Designing a minibinder for a bacterial DUF4253 protein

The target, a bacterial DUF4253 domain-containing protein: MKVPTKNPYEVLGYFGMGGYNDCPLPAEQIAVAKYWYEKHGAVPAVITYDEIEFYVEKPVQTFEEAKKLAVEHYAFCYDIVDQCYGTFEKLADGLYKNIQWYFWWD

The starting binder, 74 residues long: NKKELYILFLRLFRGGDKEEIIEILSSMSNDELLEFVEEVAKVLKKLPKSERKKIYKNLKVILFEVIAKKDKKN

Predicted complex (target, then binder):
């Protein structure tokens, strides 16, 4: 479904995913996605009932930036550390220069 | 400065004043913040699911406020 908006992060308001499995509320999703759009050109590319994928125009270029981003990702979706990557170091390594971010809530 | 991190950790778990916690965390370096979050995450992972969810909801709010404050300083 294509949404006619100049602000790609606003698409999250149309789908209304979340509200279970510690997924952020739609308004929280939009606020965080706006922040990431401004910093990284990150846009939601895939949205399902329990997943969000972003395409990232400006991926982080240093491991130090990736570690900072990892804290942000954990705050958004702790399952990505606890059930996927296992550690913040492994998450940061996965974020380093990565043009795709994946979130999943159990 | 691990003693300060431990005290901050206790305040988070007891539901202390979020504004004070946010201010302290916002003054930390990115490395110090990461260390704090790593230690909290380790403890949360060991807790029963219902207790973990309660604490995480508070931590989420605090971290996004901290991230926003640190970003505005840059």
């Amino acid at each position: 479904m294509k949404v006619p908006t100049k602000n790609p992060y606003e698409v999250l308001g149309y789908f209304g995913m979340g509200g279970y499995n510690d997924c952020p509320l739609p308004a929280e999703q939009i606020a965080v996605a706006k922040y990431w759009y401004e910093k990284h050109g990150a846009v939601p590319a895939v949205i399902t009932y329990d997943e969000i994928e972003f395409y990232v125009e400006k991926p982080v270029q240093t491991f130090e930036e990736a570690k900072k981003l990892a804290v942000e990702h954990y705050a958004f979706c702790y399952d990505i550390v606890d059930q996927c990557y296992g550690t913040f170091e492994k998450l940061a390594d996965g974020l380093y220069k990565n043009i795709q971010w994946y979130f999943w809530w159990d | 400065n691990k003693k300060e991190l431990y005290i901050l950790f206790l305040r988070l778990f007891r539901g202390g004043d979020k504004e004070e916690i946010i201010e302290i965390l916002s003054s930390m370096s990115n490395d110090e913040l990461l260390e704090f979050v790593e230690e909290v995450a380790k403890v949360l992972k060991k807790l029963p699911k219902s207790e973990r969810k309660k604490i995480y909801k508070n931590l989420k709010v605090i971290l996004f406020e901290v991230i926003a404050k640190k970003d505005k300083k840059n």

The site is largely helical. The target's Val71, Tyr74, Ala75, Phe76, Tyr78 and Phe88 offer nonpolar surface, alongside a loop bearing Asp22 and Pro24 and charged residues such as Glu28, Lys39, Lys67 and Asp82. The binder meets it with its third and fourth helices. Every structure and outcome here is a model's prediction, not an experimental result.

1. Are tyrosine 56 to lysine and leucine 63 to histidine tolerated together? No, predicted affinity falls sharply. In the starting binder's fourth helix, Tyr56 lies against target Asp22 and Tyr78 and hydrogen-bonds to the backbone of Tyr74 and Ala75, while Leu63 covers target Ala75. The candidate cannot be placed reliably, perhaps because both replacements bring polar groups to a largely nonpolar patch.

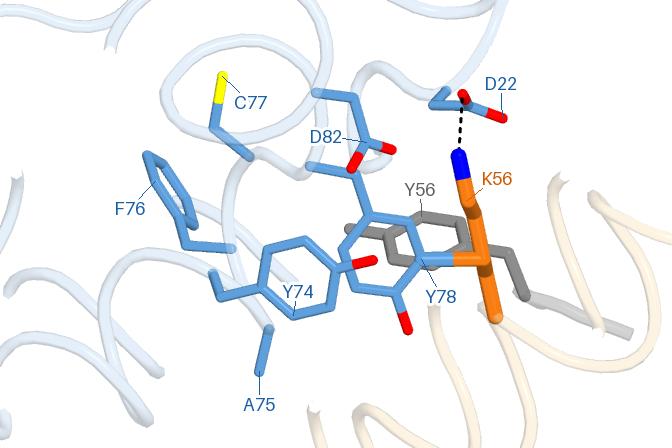
Tyrosine 56 to lysine near target Asp22, Tyr74, Ala75 and Tyr78, with the old side chain gray, the new one orange and target residues blue. In every panel, a dashed line is a polar contact in that particular model; some don't hold up in repeat predictions, and the text doesn't count them.

2. Aspartate 31 to glutamate, lysine 45 to asparagine and tyrosine 56 to serine: gain, loss or wash? A large predicted loss. In the binder's third helix, Asp31 sits near the like-charged target Glu64, and Lys45 only grazes target Asp82. No dependable binding geometry emerges. The likeliest culprit is position 56, where serine is too small to fill in for a ring.

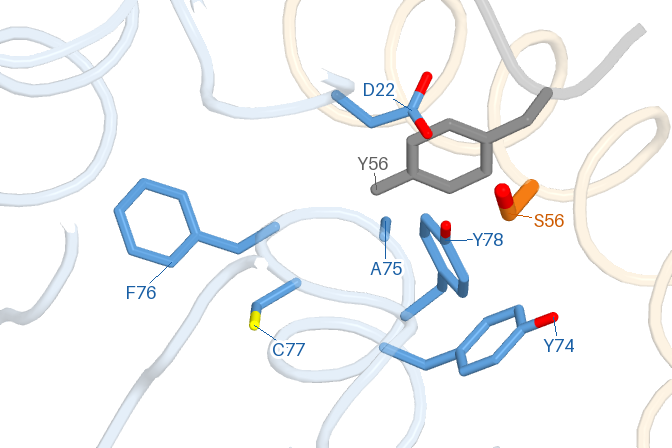
Tyrosine 56 to serine, with target Asp22, Tyr74, Ala75 and Tyr78.

3. With lysine 57 to threonine and leucine 63 to phenylalanine, is binding tightened or loosened? Greatly loosened, by the look of the prediction. Binder Lys57 has no lasting contact to give up, so suspicion falls on position 63, where a ring may fit poorly over target Ala75. The candidate's placement is too uncertain to confirm this.

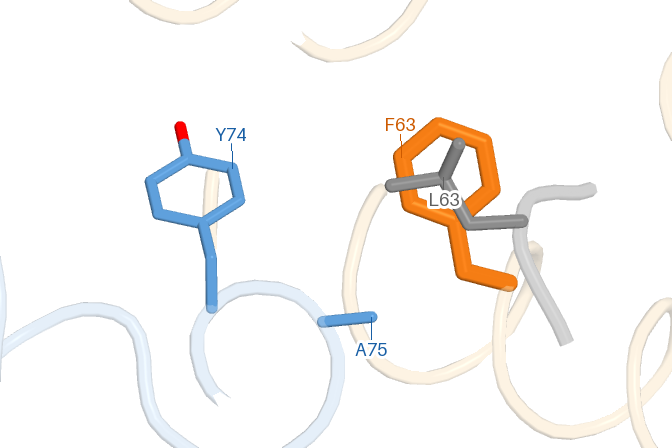
Leucine 63 to phenylalanine, with target Tyr74 and Ala75.

4. What is the net effect of glutamate 38 to aspartate, lysine 53 to glutamate and lysine 60 to arginine? Essentially none on predicted binding. Binder position 38 still rests on target Phe88. Position 60 trades its salt bridge with target Glu28 for packing on Pro24 and hydrogen bonds to the backbone of Asp22, Ala75 and Phe76. The binder's new Glu53, however, puts negative charge beside target Asp22, which may cancel a benefit. The starting design stays.

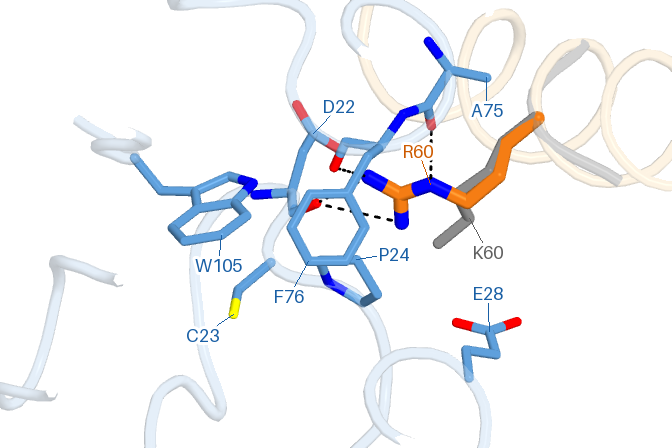
Lysine 60 to arginine, with target Asp22, Pro24, Glu28, Ala75 and Phe76.

5. Does the binder tolerate tyrosine 56 to isoleucine, phenylalanine 64 to leucine and aspartate 71 to methionine? No, modelled affinity drops steeply. Binder Phe64 normally covers target Val32, Ala75 and Phe76, and binder Asp71 pairs with target Lys39. The candidate gives up two rings and that charge at once, and its position on the target becomes uncertain. Any of these could be responsible.

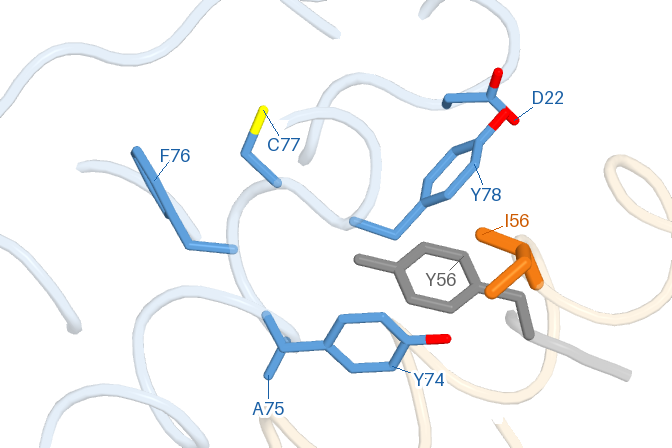
Tyrosine 56 to isoleucine, with target Asp22, Tyr74, Ala75 and Tyr78.

6. Is it a gain, a loss or a wash with lysine 45 to asparagine, lysine 60 to methionine and aspartate 71 to tyrosine? A predicted loss. Neutral side chains at binder positions 60 and 71 cannot keep the salt bridges to target Glu28 and Lys39. That is a plausible cause, though the model offers no trustworthy arrangement to inspect.

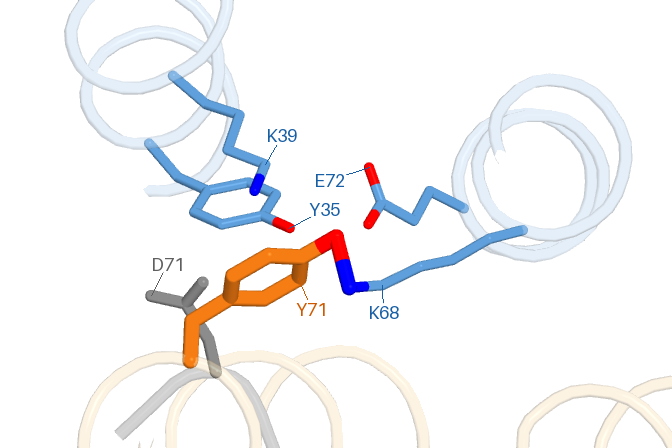
Aspartate 71 to tyrosine, with target Tyr35, Lys39, Lys68 and Glu72.

7. Do alanine 41 to serine and aspartate 71 to glutamate tighten or loosen binding? They tighten it, the model suggests. Binder Ser41 stays against target Tyr74 and, though it leaves Phe88, adds a hydrogen bond to Asp82. The longer binder Glu71 keeps the bridge to target Lys39, reaches Lys68 too and hydrogen-bonds to Tyr35, at the price of nearing the like-charged Glu72. Either replacement could be helping, and both are carried forward in the best design so far.

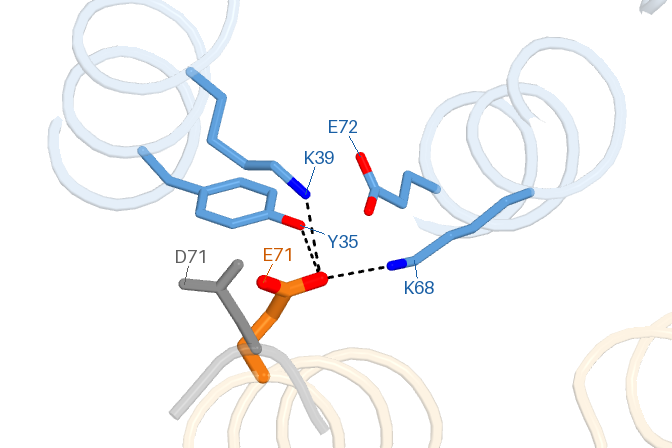
Aspartate 71 to glutamate, with target Tyr35, Lys39, Lys68 and Glu72.

8. What net effect do leucine 25 to isoleucine and tyrosine 56 to phenylalanine have? A large loss in predicted binding. Position 25, in the binder's second helix, makes no regular target contact either way. Phe56 lies on target Tyr74, Ala75 and Tyr78 but lacks the hydroxyl, and the backbone hydrogen bonds go, as does binder Lys53's salt bridge to target Asp22. Those losses may matter here, though an effect of Ile25 on the binder's fold cannot be excluded.

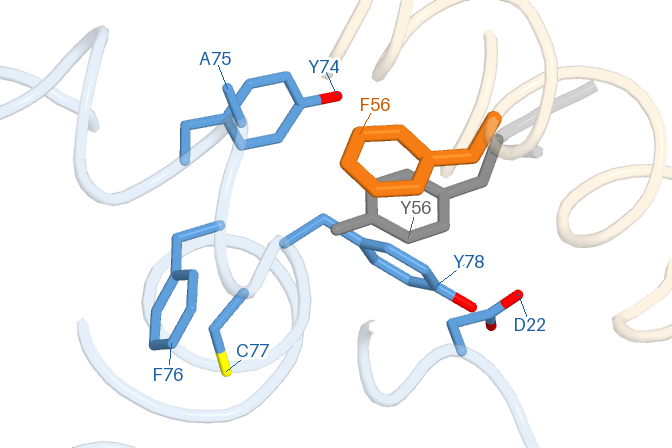
Tyrosine 56 to phenylalanine, with target Asp22, Tyr74, Ala75 and Tyr78.

9. Can the binder take aspartate 31 to serine and valine 40 to alanine without losing affinity? No, the computed loss is large. In the best design so far, Asp31 forms a salt bridge with target Lys67, which serine merely brushes. Binder position 40 also loses its faint touch on target Tyr74. The missing charge pair may contribute, but such modest changes do not fully explain the drop.

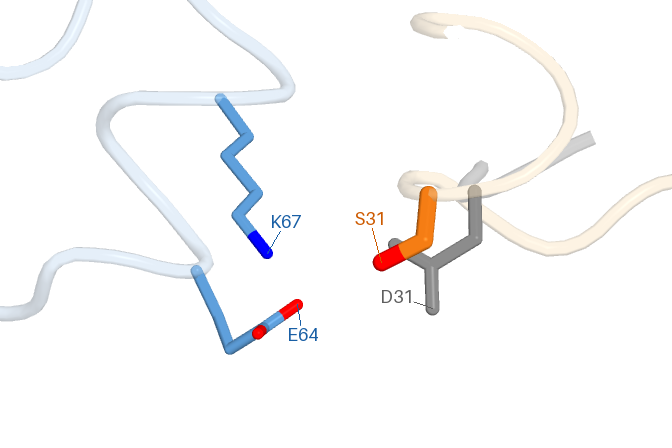
Aspartate 31 to serine, with target Glu64 and Lys67.

10. Leucine 34 to arginine with glutamate 71 to aspartate: gain, loss or wash? A loss, as modelled. Binder Leu34 nestles among target Lys67, Val71 and Phe88. Arginine keeps only Val71 and brings positive charge up to Lys67, whose bridge to binder Asp31 disappears. The shorter binder Asp71 holds target Lys39 but loses Lys68 and the hydrogen bond to Tyr35. Both replacements look costly.

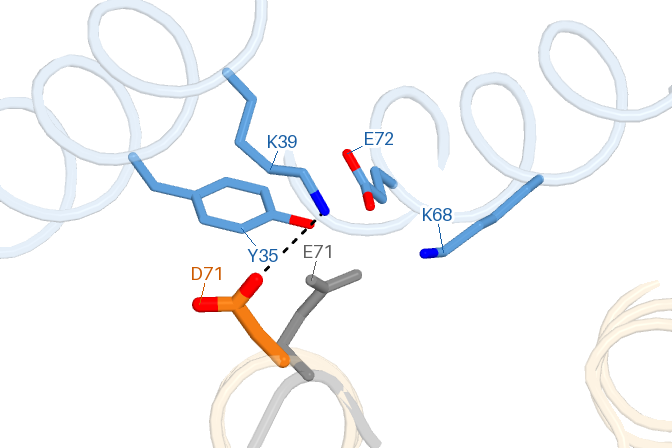
Glutamate 71 to aspartate, with target Tyr35, Lys39, Lys68 and Glu72.

11. Is binding tighter or looser with aspartate 31 to serine, lysine 46 to serine and tyrosine 56 to phenylalanine? Looser, by the prediction. Binder Ser31 manages a hydrogen bond to target Lys67 in place of the salt bridge, and position 46 stays out of contact. Phe56 again packs without hydrogen bonding, and binder Lys53 loses its bridge to target Asp22. The candidate seems to surrender polar contacts with little in return.

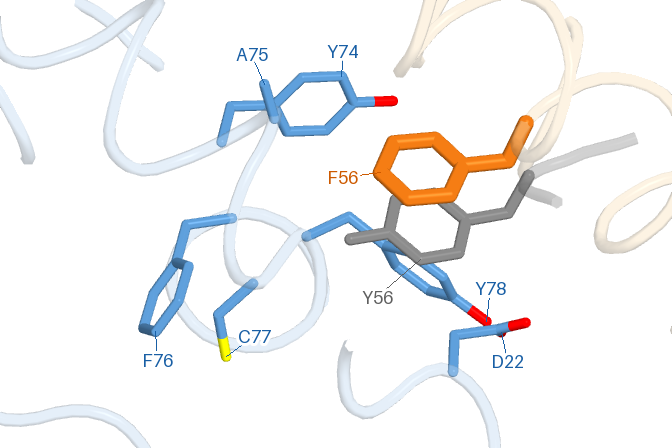
Tyrosine 56 to phenylalanine beside target Asp22, Tyr74, Ala75 and Tyr78.

12. What do serine 41 to alanine, lysine 53 to proline and lysine 60 to glycine do on balance? Predicted binding suffers heavily. The binder loses the hydrogen bond from position 41 to target Asp82 and the salt bridges from positions 53 and 60 to target Asp22 and Glu28. Proline and glycine also tend to destabilize helices, so the fourth helix itself may be weakened.

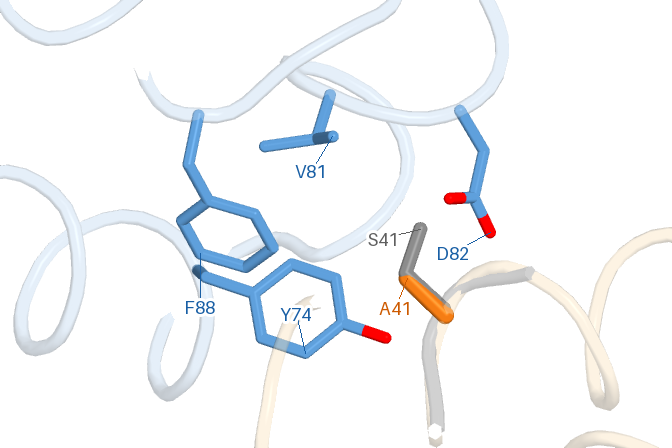
Serine 41 to alanine, with target Tyr74, Asp82 and Phe88.

13. Are tyrosine 56 to phenylalanine, lysine 60 to arginine and isoleucine 67 to phenylalanine tolerated? Yes, and predicted affinity even improves. Binder Phe56 lies across target Tyr74, Ala75 and Tyr78. Arg60 leaves target Glu28 to pack on Pro24 and hydrogen-bond to the backbone of Asp22, Ala75 and Phe76. Binder position 67 shifts from target Tyr35 and Glu72 to cover Val71, Glu72 and Ala75.

Tyr56 had been bonding to the backbone of target Ala75 and Phe76, so arginine may take over that job, which could explain why Phe56 fares better here than alongside Lys60. The new ring at 67 could equally account for the gain. All three replacements are carried forward in the best design so far.

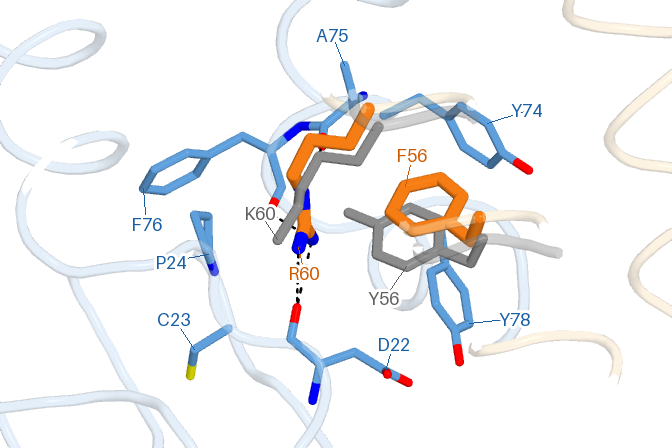
Lysine 60 to arginine and tyrosine 56 to phenylalanine, with target Asp22, Pro24, Tyr74, Ala75, Phe76 and Tyr78.

14. Gain, loss or wash for glutamate 38 to serine plus arginine 60 to glutamine? A computed loss. Binder Ser38 still touches target Phe88. Gln60 keeps target Pro24 and the backbone bonds to Asp22 and Ala75, but misses Phe76. A shorter, neutral side chain probably serves this spot less well, and a new salt bridge between binder Lys57 and target Glu28 does not rescue the candidate.

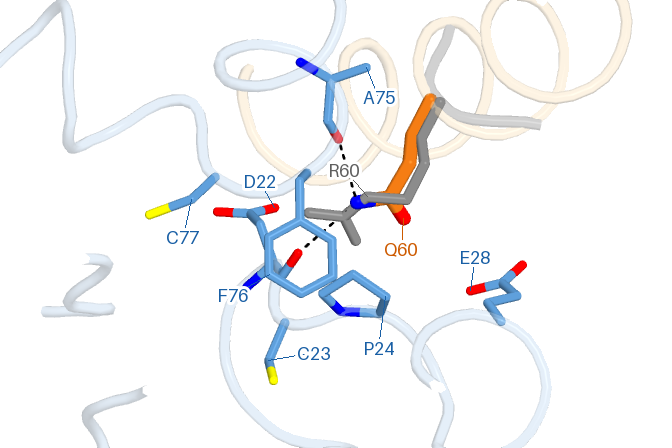
Arginine 60 to glutamine, with target Asp22, Pro24, Ala75 and Phe76.

15. With aspartate 31 to serine, valine 37 to alanine and glutamate 65 to aspartate, does the grip tighten or loosen? It is predicted to loosen. Binder Ser31 again reduces the salt bridge with target Lys67 to a hydrogen bond. Binder Ala37 retains target Val71 and Phe88 but falls short of Tyr74, and position 65 has no stable contact. New hydrogen bonds elsewhere apparently fail to compensate.

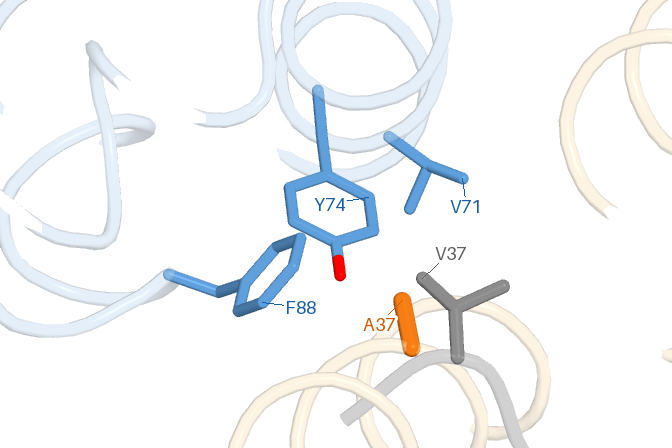
Valine 37 to alanine, with target Val71, Tyr74 and Phe88.

16. What is the net effect of glutamate 38 to lysine and asparagine 58 to tyrosine? No appreciable change in predicted binding. Binder Lys38 keeps the contact with target Phe88 and adds a salt bridge to Glu89, while position 58 stays off the target. The bridge may be worth little because water competes for exposed charges. Neither replacement is kept.

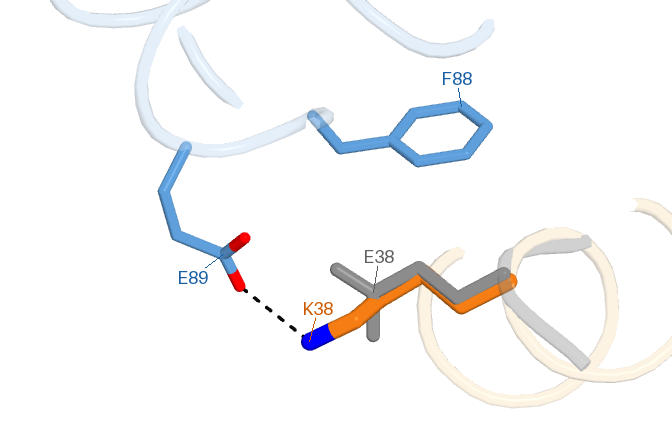
Glutamate 38 to lysine, with target Phe88 and Glu89.

17. Does affinity survive leucine 33 to tyrosine, glutamate 38 to alanine and glutamate 71 to aspartate? Not fully, as the prediction falls. Binder positions 33 and 38 still touch target Val71 and Phe88 respectively. Binder Asp71 keeps its bridge to target Lys39 but no longer packs against it, and binder Asp31 loses its bridge to target Lys67. These small changes do not single out a cause.

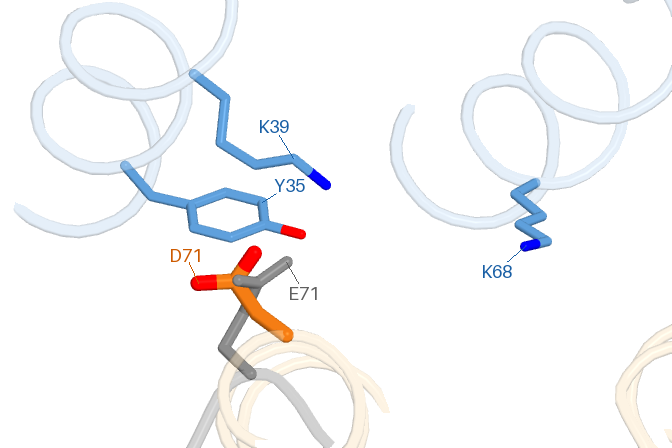
Glutamate 71 to aspartate beside target Tyr35, Lys39 and Lys68.

18. Phenylalanine 13 to alanine, methionine 28 to leucine and valine 37 to alanine: gain, loss or wash? A predicted loss. Binder positions 13, in the first helix, and 28, in a loop, lie off the interface, though removing a ring could unsettle the fold. Binder Ala37 once more loses target Tyr74, and Arg60 loses its bond to the backbone of target Phe76. Thinner packing at 37 is a plausible contributor.

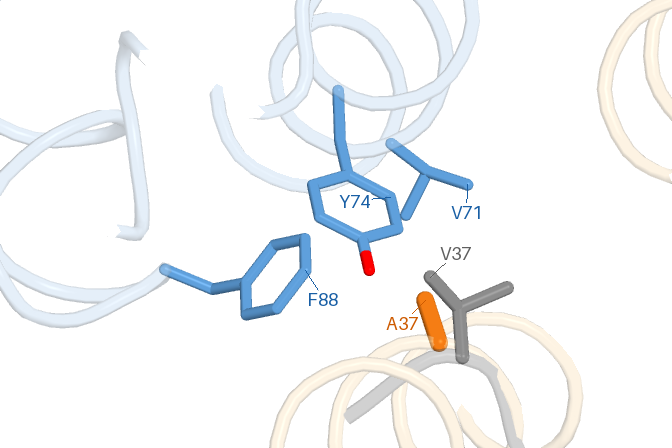
Valine 37 to alanine beside target Val71, Tyr74 and Phe88.

The best design overall is candidate 13, which differs from the start by Ser41, Phe56, Arg60, Phe67 and Glu71. It is predicted to bind far better than the starting binder, and its interface is modelled with confidence.

Its sequence: NKKELYILFLRLFRGGDKEEIIEILSSMSNDELLEFVEEVSKVLKKLPKSERKKIFKNLRVILFEVFAKKEKKN

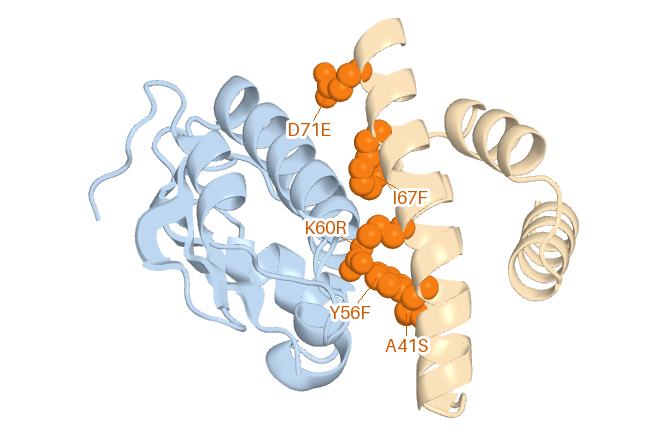
The final complex, with the target pale blue, the binder pale orange and the side chains that differ from the start as orange spheres.

What does this target want from a binder? Since replacements always come in groups, the lessons for single positions are inferences. The predictions favor a nonpolar core: binder Leu34 and Val37 over target Val71 and Phe88, an aromatic ring at 56 by target Tyr78, and Leu63, Phe64 and Phe67 around target Ala75. They also favor hydrogen bonding to the target's backbone near Ala75 and Phe76, supplied by binder Tyr56 or, in the best design, by Arg60 alongside Phe56.

At the edges, they favor binder Asp31 facing target Lys67, Glu71 facing target Tyr35 and Lys39, and a small serine at 41 against target Tyr74. Binder position 38 accepts either charge in the models.

The binder changes to avoid, going by the predictions, are a nonaromatic residue at 56, histidine or phenylalanine at 63, arginine at 34, alanine at 37, serine at 31, a neutral residue at 60, a shorter or uncharged one at 71, and proline or glycine in the fourth helix.